# Fitting a nanobody to the strand and helix of SecB

The surface this nanobody covers on its target, preprotein translocase subunit SecB from Eubacteriales, is made of a strand, a helix and neighbouring loops. The strand offers backbone hydrogen bonds, while the helix and the target's C-terminal tail present aromatic side chains.

Target sequence: MIDLEKTMVREIKYVNKLGDNATINLESSIKYDSNYNKKEQQSLGKVFLKVGDEDGKKDFYLSIEFHGVFHVDEDLEADVVSNETYKLLYPHLQAYVSSVTALSGIPPLRLPSFQ

Starting nanobody: QVQLQESGGGLVMTGGSLRLSCAVSGRTSKLMMMAWFRQAPGKEREFVSGMAVGEGTLYSADSVKDRFTISRDKTKNTVYLQMNSLKPEDTAVYYCAADRELHFLSYNRPEAYDYWGQGTQVTVSS

A model of the two together, with the target as the first chain:
Amino acid sequence: MIDLEKTMVREIKYVNKLGDNATINLESSIKYDSNYNKKEQQSLGKVFLKVGDEDGKKDFYLSIEFHGVFHVDEDLEADVVSNETYKLLYPHLQAYVSSVTALSGIPPLRLPSFQ
Amino acid sequence: QVQLQESGGGLVMTGGSLRLSCAVSGRTSKLMMMAWFRQAPGKEREFVSGMAVGEGTLYSADSVKDRFTISRDKTKNTVYLQMNSLKPEDTAVYYCAADRELHFLSYNRPEAYDYWGQGTQVTVSS
Repeated sequence: MIDLEKTMVREIKYVNKLGDNATINLESSIKYDSNYNKKEQQSLGKVFLKVGDEDGKKDFYLSIEFHGVFHVDEDLEADVVSNETYKLLYPHLQAYVSSVTALSGIPPLRLPSFQ
Repeated sequence: QVQLQESGGGLVMTGGSLRLSCAVSGRTSKLMMMAWFRQAPGKEREFVSGMAVGEGTLYSADSVKDRFTISRDKTKNTVYLQMNSLKPEDTAVYYCAADRELHFLSYNRPEAYDYWGQGTQVTVSS
């Protein structure tokens, strides 16, 4: 049993300087790190989202560091915990990204859905 | 370290089919993105098809959308590209690519991918 106990947005950077009729191609990435402590029955999941180009000071940039704290009630392999915690945390990230982008006057960014 | 090795290329007649394989070895548990690219003589490397490994989302270039299918066999750590209804313009070196990050907007950019195979030649003749 793996339960999501808490979520936290640790950092967000957002810049939207796009003009009304701008056409852009965006780079994007999602990275996931999982730190599983079997002894404490805990795992810390860290999702890093990047859209746009932070270093170039482009007209659009979104960066989010999003954490989840999990209780792991079983003796599981680290890879299993990593995969399962990512699946559990992902819908929360989807909701957050959709809300931030929709309220910013642009079409919502659609993250891929698990099938 | 991740290593990619393509196979299955060759000569095929127009209208024929071919299945490419990409064997993935090394530290594969952290891969989030897989893709196929191709490069014809005198042209830039272009995106063919891709997959978000965990999510299962598939991406395809419009030019191959109804003819080529990417798939994965998790038990063999192998990614496939099924190519049907082949045309002479599909002649190219086909490359397998992978990355540790998911690229949901920039999946079609070669620079998004850190790991590359050496390529396999596909030649479609009349």

All structures and binding effects here come from computation, not experiment. Residues are numbered sequentially along each chain, with no antibody scheme. Every replacement is in the binder, and each mutant is built from and compared with the reference, the best design so far.

## CDR3 and CDR2 at the strand and aromatic patch

Q: Binder L102 in CDR3 rests against target I30, and their backbones share a hydrogen bond. Is the nanobody a worse binder after L102F?

A: No, it is predicted to bind better, and this mutant becomes the reference. F102 keeps both interactions and also reaches target P112, while binder S106 gains a hydrogen bond to target S28. The broader ring probably covers more nonpolar surface.

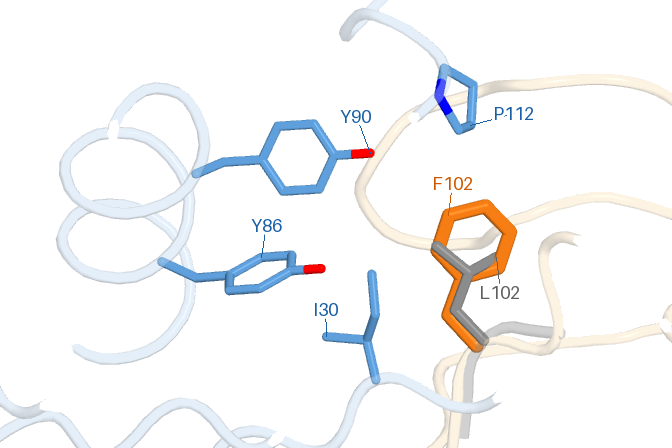
L102F, with the old side chain gray, the new one orange, and target I30, Y86, Y90 and P112 blue. Dashes in these pictures mark polar contacts in a single prediction; some don't hold up in repeat predictions, and the text doesn't count them.

Q: Binder G54 in CDR2 only grazes target F114. Imagine a mutant differing from the reference by G54A alone. How does its affinity compare?

A: Its predicted affinity is higher, so G54A is carried forward. The added methyl group sits against target Y86 and F114, plausibly filling a small gap beside their rings.

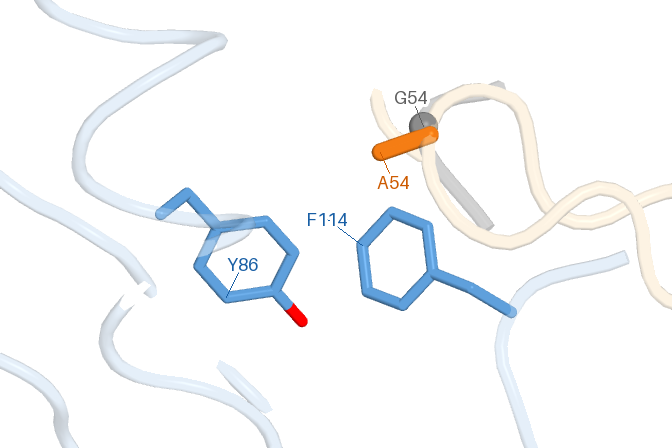
G54A beside target Y86 and F114.

Q: Binder A54 touches target Y86 and F114. In CDR3, F104 contacts target S28, I30, L49, V51 and L111, and S106 contacts target E27 and S28. What do you anticipate from A54I, F104M and S106A together?

A: A large predicted decline, so the reference stands. The binder shifts, placing I54 against target N83, Y86 and K87. M104 lacks the contacts with target L49, V51 and L111, and A106 has no hydroxyl for hydrogen bonding. Lost hydrophobic packing may contribute, but no one replacement can be blamed.

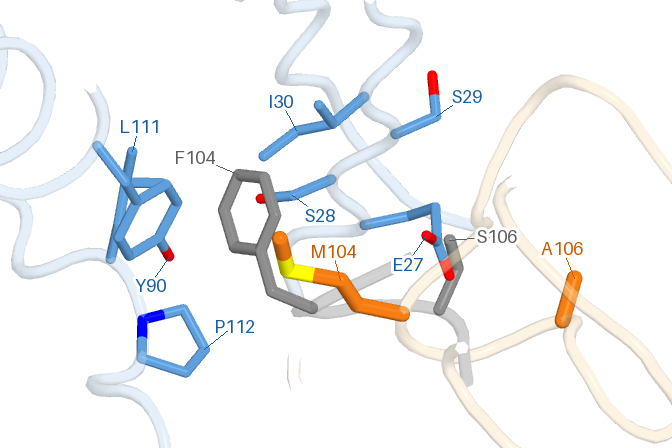
F104M and S106A with target E27, S28, I30, L111 and P112.

Q: Binder A52 in CDR2 has no lasting contact with the target. Does A52Q make a worse binder?

A: Yes, modelled binding weakens, and the mutant is set aside. Q52 just brushes target Y86 and F114, while binder E55 loses its hold on target Y86 and binder A54 leaves target F114. With these neighbours, the longer side chain seems to disturb more than it adds.

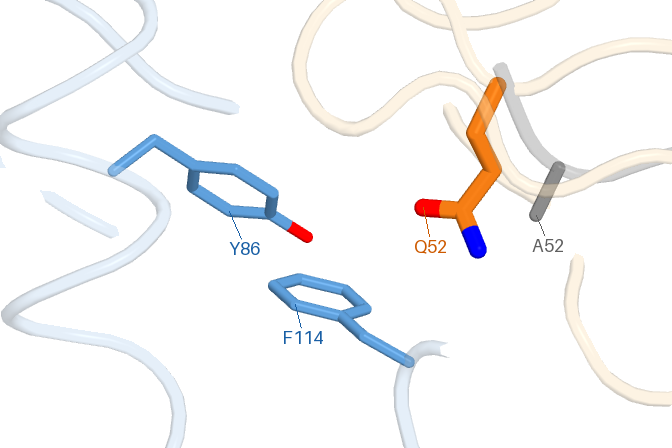
A52Q near target Y86 and F114.

Q: Binder E55 in CDR2 lies against target Y86, Y90 and F114, and hydrogen-bonds to Y86 and the Q115 backbone. Picture the reference with only E55W changed. How does affinity compare?

A: It is predicted to be much lower, and the reference stays. No reliable bound arrangement emerges, so contacts cannot explain the result.

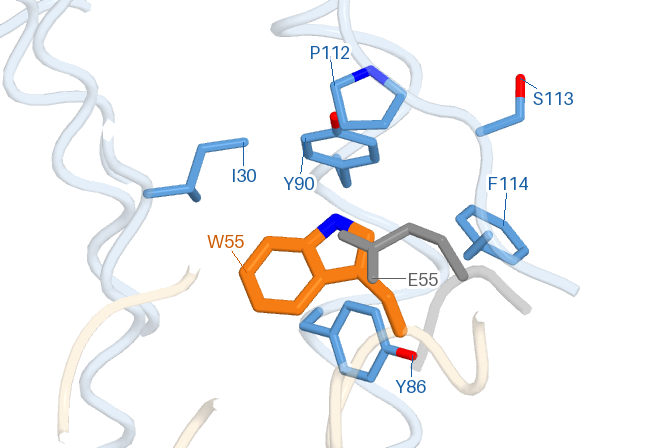
E55W with target Y86, Y90, P112 and F114.

Q: Binder E55 still meets that aromatic patch. In CDR3, E101 hydrogen-bonds to target S29 and touches target K31, and H103 bonds to the backbone of target S28. What do you expect from E55F, E101L and H103L together?

A: A steep computed decline, and none is kept. The binder cannot be placed with confidence. Removing three hydrogen-bonding side chains is a plausible cause, though their effects cannot be separated.

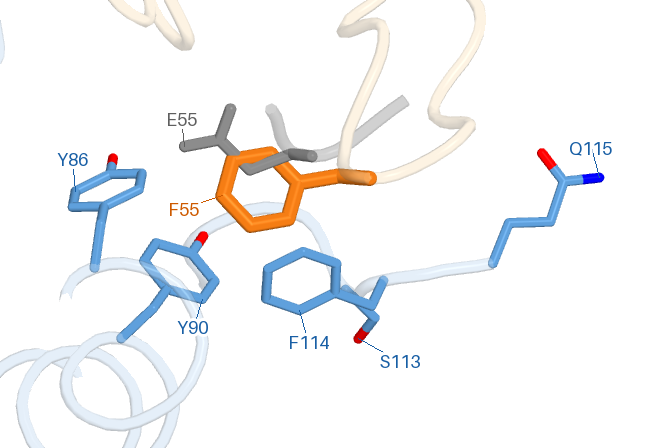
E55F with target Y86, Y90, F114 and Q115.

Q: Binder L105 in CDR3 leans on target S28 and L109, and its backbone bonds to S28. Is binding worse after L105T?

A: Yes, it is predicted to be far worse, so leucine stays. T105 bonds to the backbone of target L26 but gives up leucine's contacts, and binder F104 loses its hydrogen bond to target S28. The short, polar threonine probably seats this stretch of CDR3 less well.

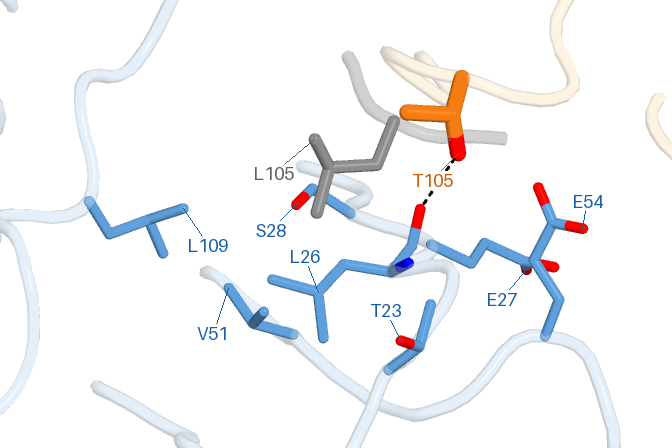
L105T among target L26, E27, S28 and L109.

Q: Binder F102 touches target I30 and P112. Suppose F102I is the only difference from the reference. Where does affinity land?

A: Far lower in the prediction, and phenylalanine stays. There is no trustworthy pose to inspect. Since leucine also trails phenylalanine, the position likely rewards the ring's shape and reach beyond hydrophobicity alone.

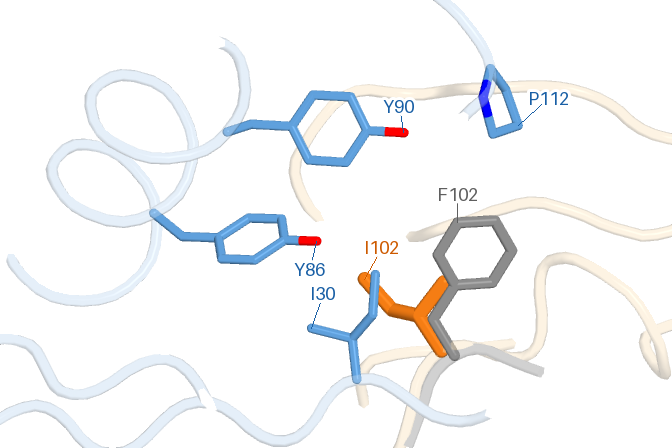
F102I with target I30, Y86, Y90 and P112.

## CDR2 and the helix face

Q: Binder A52 and CDR3 residue R100 have no steady target partners, while E55 contacts target Y86, Y90, F114 and Q115. What do you anticipate from A52Q, E55W and R100E together?

A: A large predicted improvement, and all three enter the reference. The binder shifts so that W55 lies against target Y86, K87, Y90 and F114, Q52 meets target F114, and E100 skims target I30 and K31. CDR1 gains hydrogen bonds to target D79 and S82.

A52Q and E55W each lower predicted binding alone, so their value depends on context. The new pose may make room for both, and reversing the charge at binder position 100 may help near target K31, but no mutant isolates R100E.

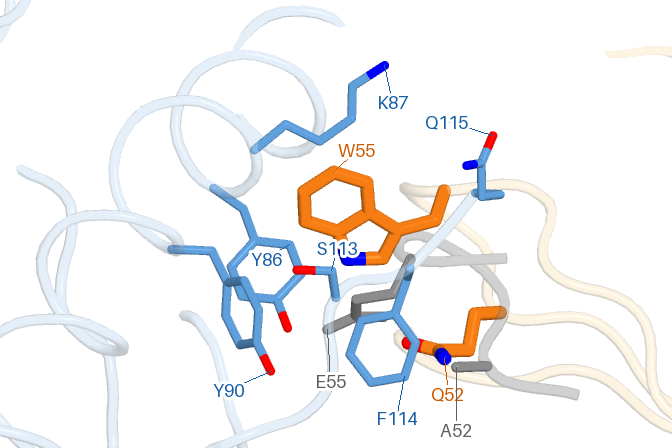
E55W and A52Q with target Y86, K87, Y90 and F114.

Q: Binder W55 now spans target Y86, K87, Y90 and F114. Is the nanobody a worse binder after the reversal W55E?

A: Yes, predicted binding is weaker, and W55 stays. Glutamate still touches target Y86, K87 and F114 but misses Y90, and the two new CDR1 hydrogen bonds disappear. In this setting tryptophan contributes, probably by spreading its broad ring across the aromatic patch.

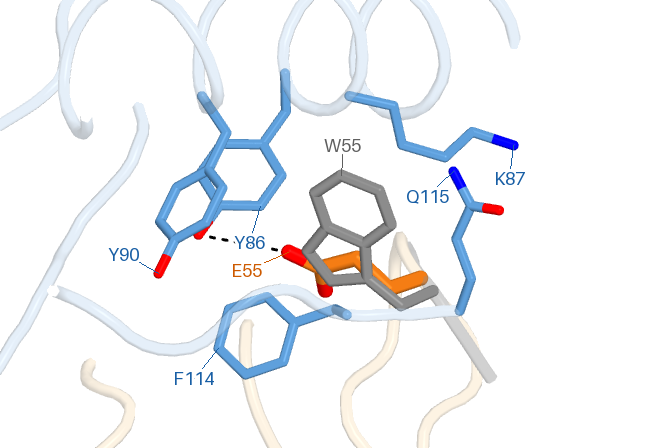
W55E with target Y86, K87, Y90 and F114.

## CDR1 and the rim of the interface

Q: Binder K30 in CDR1 forms a salt bridge with target D33. Imagine changing it by K30A and nothing else. How does affinity compare?

A: Computed affinity is comparable, and the reference is retained. A30 makes only glancing contact with target Y32, while binder E100 gains a salt bridge to target K31. The new pair may compensate, or the old one may be worth little.

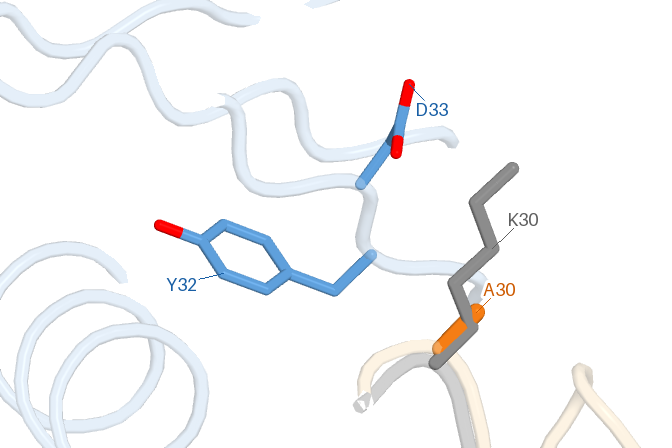
K30A near target Y32 and D33.

Q: Binder A54 now sits against N83 and Y86 on the target helix. If you try A54V, what do you expect?

A: Essentially no predicted change, so alanine stays. Valine also reaches target K87, but two CDR1 hydrogen bonds to the helix are lost. There seems to be room for a little more bulk, without net benefit.

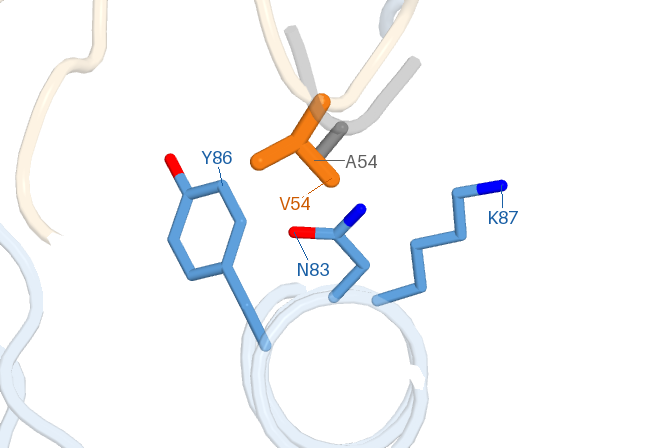
A54V with target N83, Y86 and K87.

Q: The backbone of binder S29 in CDR1 hydrogen-bonds to target D79 and S82. Is binding worse after S29N?

A: No, it is modelled as about the same, and the reference holds. N29 scarcely meets target S82, and binder T28 loses its bond to target D79. Such bonds may add little because water can satisfy the same groups.

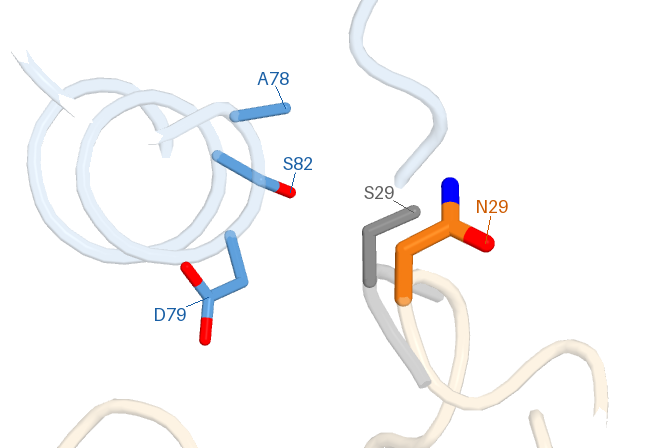
S29N near target A78, D79 and S82.

## The aromatic patch and its surroundings

Q: Return to binder W55, against target Y86, K87, Y90 and F114. How does a mutant differing only by W55D compare in affinity?

A: Its predicted affinity is much lower, and it is discarded. D55 touches target K87 and F114 but neither tyrosine, and several CDR1 contacts go too. Tryptophan, glutamate and aspartate reach two, one and none of these tyrosines, which suggests that covering them matters in this pose.

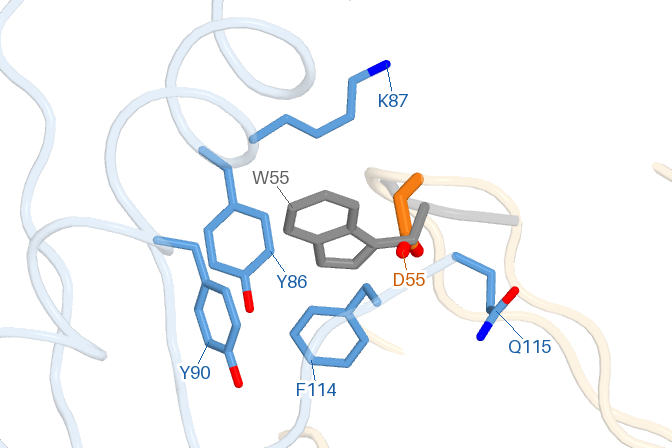
W55D with target Y86, K87, Y90 and F114.

Q: Binder K30 pairs with target D33, W55 covers the aromatic patch, and L105 now touches and hydrogen-bonds to target E27. What do you anticipate from K30N, W55D and L105T together?

A: A predicted decline, leaving the reference in place. N30 hydrogen-bonds to target D33, D55 keeps only target F114, and T105 just skims target L26, E27 and S28. Lost packing is a likely cause, although the contacts do not explain why the drop is milder than with W55D alone.

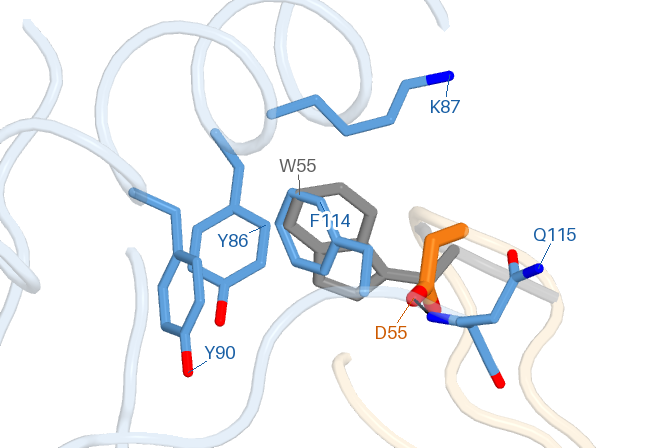
W55D in the triple mutant, with target Y86, Y90 and F114.

Q: Binder Q52, W55 and F102 all touch target F114, with W55 also on the helix and F102 on target I30. Do Q52A, W55D and F102L together make a worse binder?

A: Yes, computed binding is worse, and none is adopted. A52 makes no lasting contact, D55 misses both tyrosines, and L102 retains only its backbone bond to target I30. Thinner packing probably contributes. Again, it is unclear why the loss is smaller than with W55D alone.

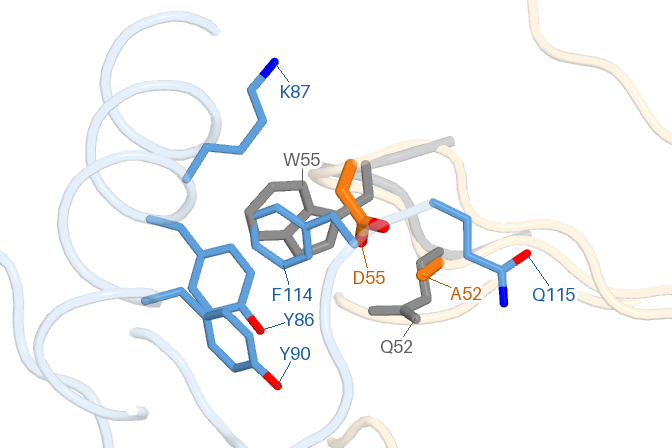
W55D and Q52A with target Y86, K87, Y90 and F114.

Q: Binder T28 in CDR1 hydrogen-bonds to target D79. Imagine T28V as the sole replacement. How does affinity compare?

A: It is predicted to be roughly unchanged, and threonine stays. Valine has a similar shape but no hydroxyl, and it makes no steady target contact, suggesting that this hydrogen bond is dispensable.

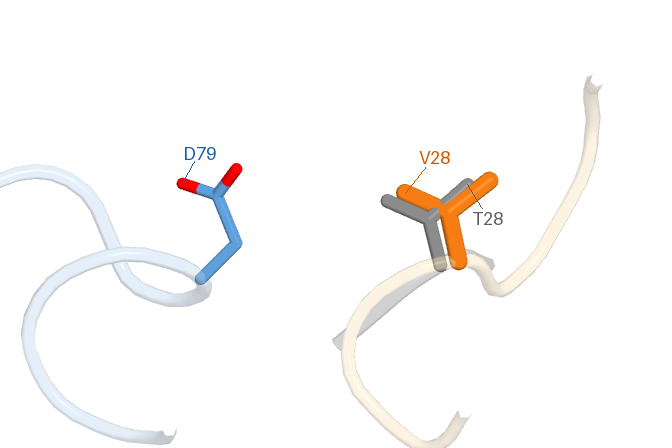
T28V near target D79.

## The interface as a whole

The best design carries A52Q, G54A, E55W, R100E and L102F, and is predicted to bind far better than the starting nanobody.

Final sequence: QVQLQESGGGLVMTGGSLRLSCAVSGRTSKLMMMAWFRQAPGKEREFVSGMQVAWGTLYSADSVKDRFTISRDKTKNTVYLQMNSLKPEDTAVYYCAADEEFHFLSYNRPEAYDYWGQGTQVTVSS

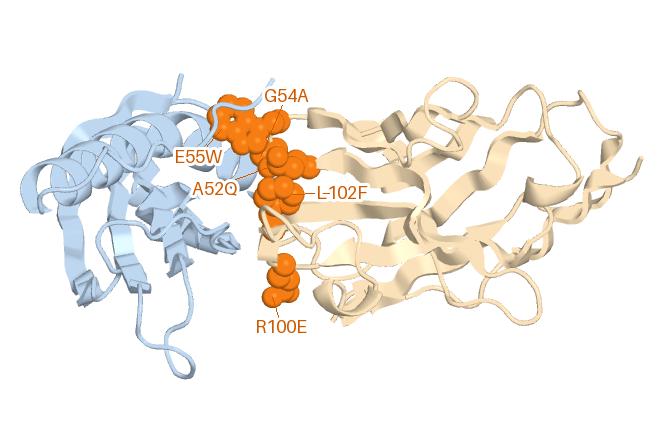
The final complex, with the target pale blue, the binder pale orange and side chains that differ from the start as orange spheres.

Along the target strand, the predictions favor a CDR3 that combines backbone hydrogen bonds with nonpolar packing. Binder position 102 prefers phenylalanine against target I30, and position 105 prefers leucine to threonine, at least in the earlier pose. Binder E101, H103, F104 and S106 also line this stretch, but they are replaced only in groups, so their individual worth is uncertain.

At target Y86, Y90 and F114, the predictions favor tryptophan at binder position 55 when Q52 and E100 accompany it, and a small nonpolar residue at 54, where alanine beats glycine and valine is tolerated. Binder positions 28 to 30 appear more forgiving.

The predictions argue against isoleucine at binder position 102, aspartate at 55, trading several hydrogen-bonding side chains for hydrophobic ones at once, and introducing either Q52 or W55 alone.